A binder for this site on the TfoX/Sxy family protein of an Actinomycetes bacterium faced two kinds of chemistry: strands bearing flexible, nonpolar methionines, and loops presenting charged side chains and exposed backbone.

Target sequence: MTDEPEAYRRLVEALLASDPAVSEAQMMGMPSLKLGSKMFGGLTGGHLVLRIGRGRAGELIESGRAKPFDPSGRDRPMKDWAMFPEPDDDWLALAEEAKGQTL

Starting minibinder, 92 residues: FVEDLKKFDFSKKEFIYFILHFIRILFKKLDKKSKDKEEKKELRKVYDKYLDKIEKLLKSNLKSAREIALKHLEKFLKEIKKIVKKYKKKNQ

Predicted structure:
Amino acid sequence: MTDEPEAYRRLVEALLASDPAVSEAQMMGMPSLKLGSKMFGGLTGGHLVLRIGRGRAGELIESGRAKPFDPSGRDRPMKDWAMFPEPDDDWLALAEEAKGQTL
Amino acid sequence: FVEDLKKFDFSKKEFIYFILHFIRILFKKLDKKSKDKEEKKELRKVYDKYLDKIEKLLKSNLKSAREIALKHLEKFLKEIKKIVKKYKKKNQ
Repeated sequence: MTDEPEAYRRLVEALLASDPAVSEAQMMGMPSLKLGSKMFGGLTGGHLVLRIGRGRAGELIESGRAKPFDPSGRDRPMKDWAMFPEPDDDWLALAEEAKGQTL
Repeated sequence: FVEDLKKFDFSKKEFIYFILHFIRILFKKLDKKSKDKEEKKELRKVYDKYLDKIEKLLKSNLKSAREIALKHLEKFLKEIKKIVKKYKKKNQ
């Protein structure tokens, strides 16, 4: 069961208001964010996940700001994604980074 | 559900990873709801089998990797549905 944090809803509303190429979608029941047809973020288990690039994801994980995103649960993280388990004021800025590197 | 994946512009790796994620989420949900030890065992067995089959595709260079992953997902769903029906009947 997945509840949406208020921080996620506010993040989504800000992105939709500022960029007409951004849309929401459900990806097999997972709330997701797209730029055009390319997914750059979503919400799973109350955690924000962002495709933020291998270098940036590594920095965020090393510093403790993010966790690896491990979709299968078998310690095989997606290297260009990062997971943010705690709602934070900087979620919007992080989501803007992920969007900006999506082409 | 399966056709949702086709509506996103995913790389091959993303496509396979999000199938794995869905399988994991569905398994965890069904396992948590089950109160029958034998049902939990059967669900885990099917989950482990298809997780293994689909994970192997992450290393594959096959042009048909997406199609194979989808076929495994469909078989997983069929087998899971069979187990859930079996134990719903037993536990009526």

All structures and binding effects were computed, and experiments might show otherwise. Each trial modified the working design, meaning the best so far, and edits were carried forward only where stated.

## Trial 1: Phe8Tyr and Phe18Asp

The predicted verdict on Phe8Tyr with Phe18Asp was a severely impaired binder. Binder Phe18, on helix 2, had occupied a pocket formed by target Met27, Met30, Met39, Phe69, Met78 and Trp81, while binder loop residue Phe8 lay against target Ala25, Met27, Lys34 and Met39. The variant could not be placed reliably. Burying a carboxylate in that pocket was probably costly, although the tyrosine may have contributed.

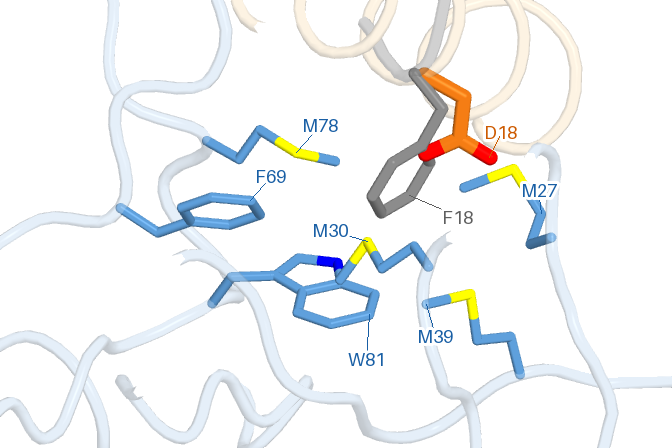
Phe18Asp overlaid on the earlier pose, with the old side chain gray, the new one orange and target Met27, Met30, Met39, Phe69, Met78 and Trp81 blue. Here and below, any dashes link polar atoms that lie close in one sampled model; only those that persist from model to model count as bonds in the text.

## Trial 2: Asp4Gly and Asp9Met

The Asp4Gly, Asp9Met form was predicted to grip the target about as tightly. Binder position 4 lost its hydrogen bond to the backbone of target Met28. Position 9 gave up a salt bridge to target Lys38 but kept its backbone-to-backbone hydrogen bond with target Ser37, suggesting that neither carboxylate was essential.

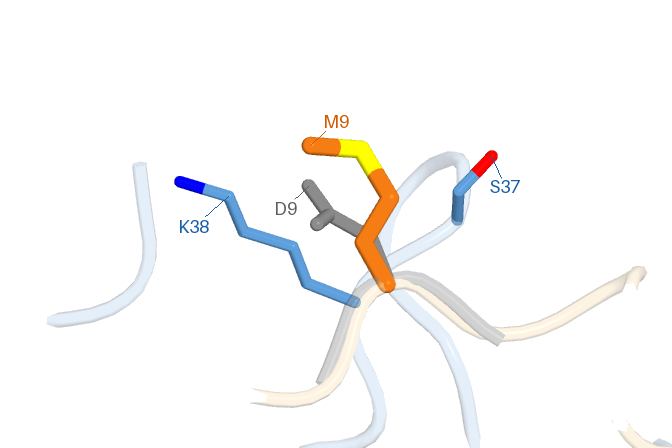
Asp9Met beside target Ser37 and Lys38.

## Trial 3: Tyr17Val and Arg24Val

The variant carrying Tyr17Val and Arg24Val bound less strongly than the working design in the model. On binder helix 2, Tyr17 and Arg24 had hydrogen-bonded to the target backbone at Arg76 and Asp70, respectively. The short, nonpolar valines made neither bond and covered less of the loop, which plausibly explained the decline.

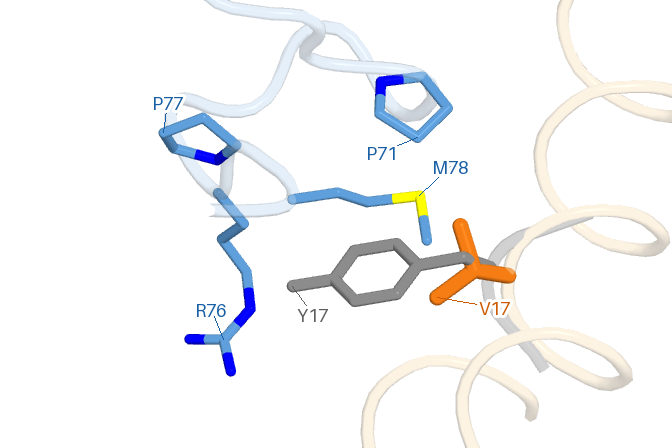
Tyr17Val with target Pro71, Arg76, Pro77 and Met78.

## Trial 4: Phe10Asn and Phe18Val

Once Phe10Asn and Phe18Val were in the sequence, predicted affinity was far lower. Binder Val18 reached only target Met27 and Met28, leaving most of the pocket unfilled. In the binder loop, Asn10 lost target Met27 but hydrogen-bonded to the Met39 backbone. New polar contacts apparently could not replace two aromatic rings.

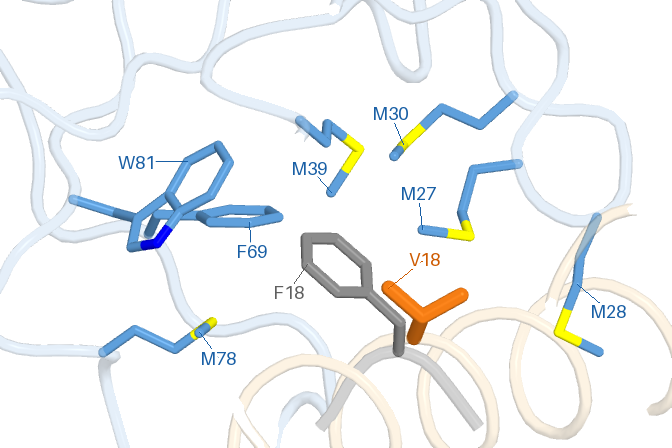
Phe18Val among target Met27, Met28, Met30, Met39, Phe69, Met78 and Trp81.

## Trial 5: Phe8Leu and Phe10Gln

For Phe8Leu with Phe10Gln, the computed result was an impaired binder. Binder Leu8 retained only target Met27, and Gln10 behaved much as asparagine had. The unedited binder Phe18 also lost target Met27 and Met30, so the loop phenylalanines may have helped to seat it.

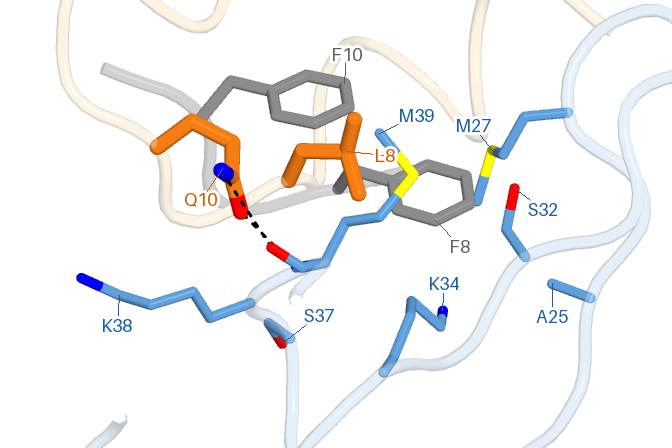
Phe8Leu and Phe10Gln near target Ala25, Met27, Lys34, Lys38 and Met39.

## Trial 6: His21Ile and Asp52Trp

The His21Ile, Asp52Trp form was expected to hold the target far less tightly. Binder His21, on helix 2, had hydrogen-bonded to target Thr44 and the Pro71 backbone, and binder Asp52, on helix 3, had paired with target Arg74. Neither replacement offered the same chemistry, but without a dependable model of the complex the cause remained uncertain.

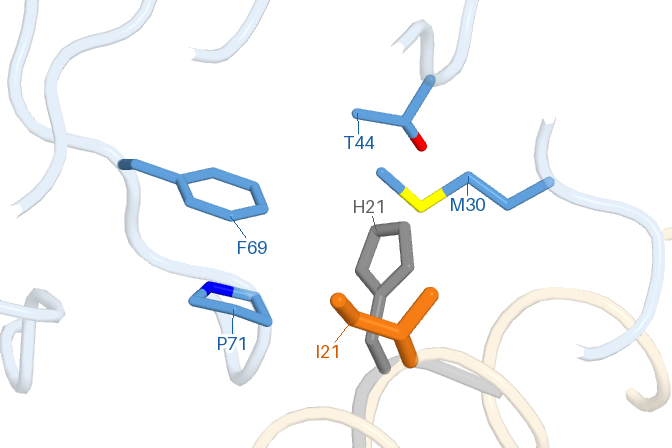
His21Ile with target Met30, Thr44, Phe69 and Pro71.

## Trial 7: Phe8Arg and Phe18Met

Modelled binding of the Phe8Arg, Phe18Met variant was much weaker than that of the working design. No trustworthy bound arrangement emerged. Methionine kept binder position 18 nonpolar but lacked a broad, rigid ring, while arginine brought charge to a position that had touched target methionines and Lys34. Either could have been responsible.

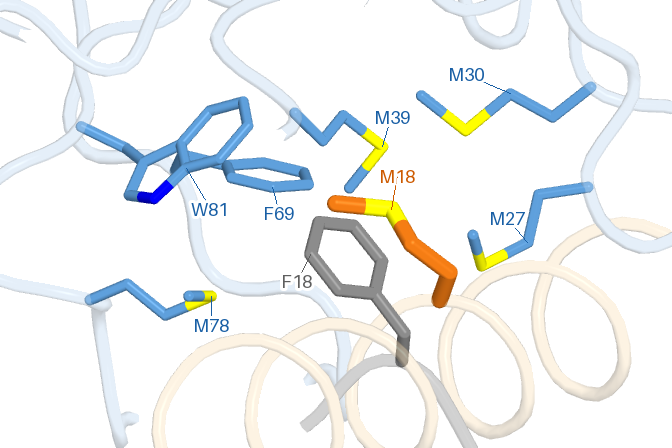
Phe18Met with target Met27, Met30, Met39, Phe69, Met78 and Trp81.

## Trial 8: Leu5Arg and Leu51Tyr

With Leu5Arg and Leu51Tyr in place, computed affinity was lower. Arg5, on binder helix 1, still touched target Met28, and Tyr51, on helix 3, added hydrogen bonds to target Ser72. These gains may have been outweighed by placing a charge against methionine, or by losses elsewhere, including the contact of binder Phe18 with target Met78.

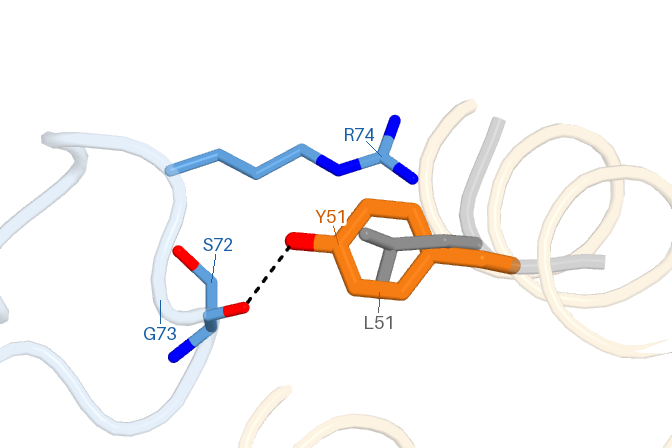
Leu51Tyr beside target Ser72, Gly73 and Arg74.

## Trial 9: Phe18His and Asp52Ser

The prediction for Phe18His with Asp52Ser was a greatly impaired binder. Within the target pocket, binder His18 kept only Met27 and Met39, suggesting that a smaller, more polar ring was inadequate. Binder Ser52 also lost the salt bridge to target Arg74, and the two effects could not be separated.

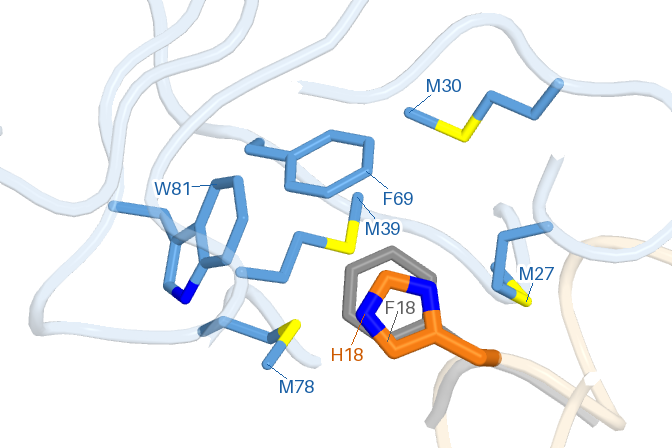
Phe18His among target Met27, Met30, Met39, Phe69, Met78 and Trp81.

## Trial 10: Leu5Ile and Glu55Met

The Leu5Ile, Glu55Met form was predicted to grip the target more tightly. Binder Ile5 reached target Met27 as well as Met28. On binder helix 3, Met55 lay along target Ser72, Arg74 and Arg76, replacing the glutamate's hydrogen bond and salt bridges. Exposed ion pairs often contribute little because water competes for them, so added nonpolar contact may have been worth more. An unfavorable approach of binder Glu14 to target Asp80 also disappeared. Both edits entered the working design.

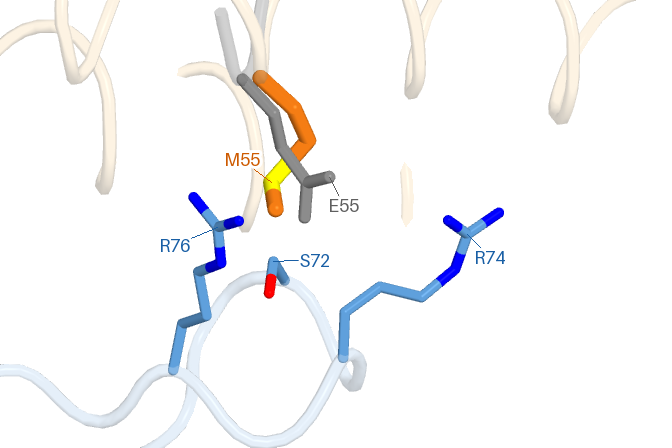
Glu55Met against target Ser72, Arg74 and Arg76.

## Trial 11: Phe1Val and Leu20His

The Phe1Val, Leu20His variant was computed to bind less strongly than the new working design. Binder Val1 only grazed target Met28, where phenylalanine had rested. His20, on binder helix 2, stayed against target Ser72, but binder Met55 lost that contact and binder His21 lost target Phe69. These indirect changes may have mattered.

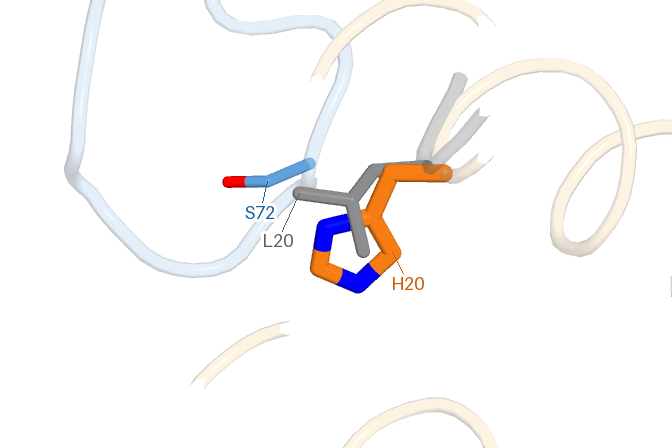
Leu20His next to target Ser72.

## Trial 12: Tyr17Leu and Phe18Trp

After Tyr17Leu and Phe18Trp were introduced, expected affinity was essentially unchanged. Binder Trp18 met the same pocket residues as phenylalanine, consistent with a preference for a large hydrophobic ring. Binder Leu17 kept target Pro71 and Met78 but lost Arg76, a loss that was either minor or offset by the tryptophan.

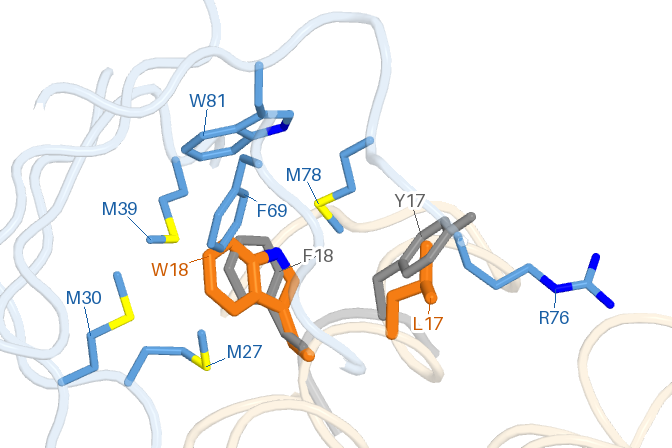
Phe18Trp and Tyr17Leu with target Met27, Met30, Met39, Phe69, Arg76, Met78 and Trp81.

## Trial 13: Phe8Pro and Ile19Phe

The modelled verdict on Phe8Pro with Ile19Phe was a weaker binder. Binder Pro8 touched only target Met27, while Phe19, on helix 2, engaged target Met28 and Met30. The binder shifted, and its Phe1 and Ile5 lost their methionine contacts. Either a proline-constrained loop or the added bulk could have driven the movement.

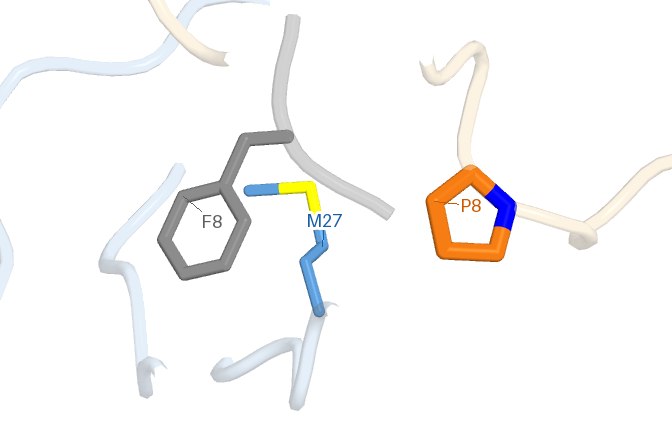
Phe8Pro near target Met27, with the old binder superimposed on the new pose.

## Trial 14: Tyr17His and Arg24Glu

The Tyr17His, Arg24Glu form held the target less tightly in the prediction. Binder His17 kept tyrosine's neighbors but not its hydrogen bond to the backbone of target Arg76. Binder Glu24 could not donate a bond to target Asp70 and scarcely reached the loop. As in trial 3, the two positions changed together, so neither could be blamed alone.

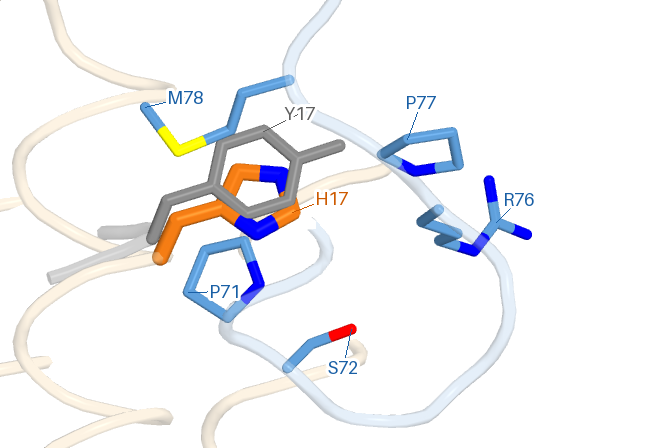
Tyr17His with target Pro71, Ser72, Arg76, Pro77 and Met78.

## Trial 15: Phe1Leu and Lys59Asp

Predicted binding of the Phe1Leu, Lys59Asp variant was stronger than that of the working design. Lys59, on binder helix 3, had placed a positive charge near target Arg76, and aspartate turned that repulsion into a salt bridge. This seemed the likelier source of the gain, since binder Leu1 only brushed target Met28, but neither edit was tested alone. The gain came although binder Arg24 lost its hydrogen bond to target Asp70. Both edits were carried forward.

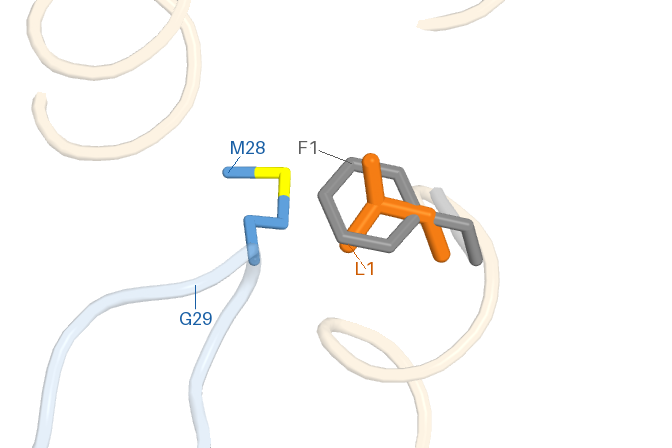
Phe1Leu near target Met28 and Gly29.

## Trial 16: Leu20Ile and Lys81Phe

With Leu20Ile and Lys81Phe added, computed affinity stayed about the same. Binder Ile20 touched target Pro71 as well as Ser72, while position 81, on helix 4, made no lasting contact before or after. New hydrogen bonds from binder Tyr17 and Arg24 to the target backbone may have balanced packing lost elsewhere.

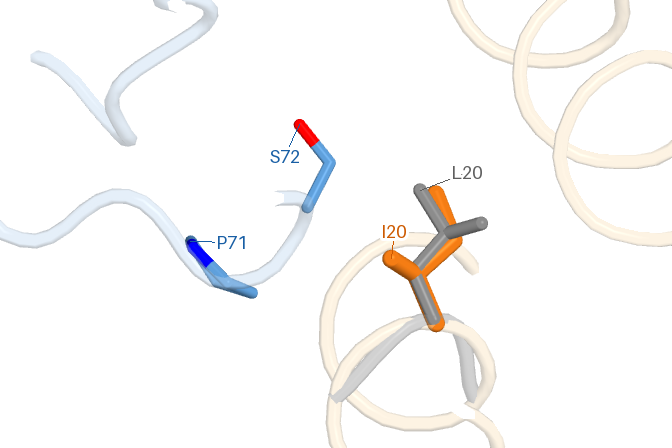
Leu20Ile beside target Pro71 and Ser72.

## The final design

The best design came from trial 15 and was predicted to bind better than the start. It carried Phe1Leu, Leu5Ile, Glu55Met and Lys59Asp.

Final sequence: LVEDIKKFDFSKKEFIYFILHFIRILFKKLDKKSKDKEEKKELRKVYDKYLDKIMKLLDSNLKSAREIALKHLEKFLKEIKKIVKKYKKKNQ

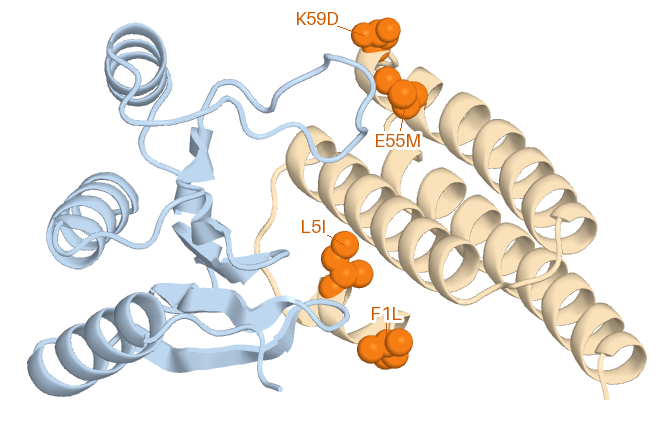
The final complex, with the target pale blue, the binder pale orange and side chains that differ from the start as orange spheres.

## What the predictions favored

On the target's methionine-rich surface, the predictions favored a large hydrophobic ring at binder position 18 (phenylalanine, or tryptophan alongside Leu17), phenylalanines at 8 and 10, and an aliphatic residue at 5. Along the target loop from Asp70 to Met78, they favored retaining binder Tyr17, His21 and Arg24, with His21 also bonding to target Thr44. Near target Arg74 and Arg76, the preferred binder combined methionine at 55 with an acid at 59.

Changes to avoid included small, polar or nonaromatic residues at binder position 18, replacement of the loop phenylalanines, and positive charge facing target Met28 or Arg76. Extra hydrogen bonds did not rescue variants that lost hydrophobic packing. Because all edits came in pairs, each single-position preference remained an inference.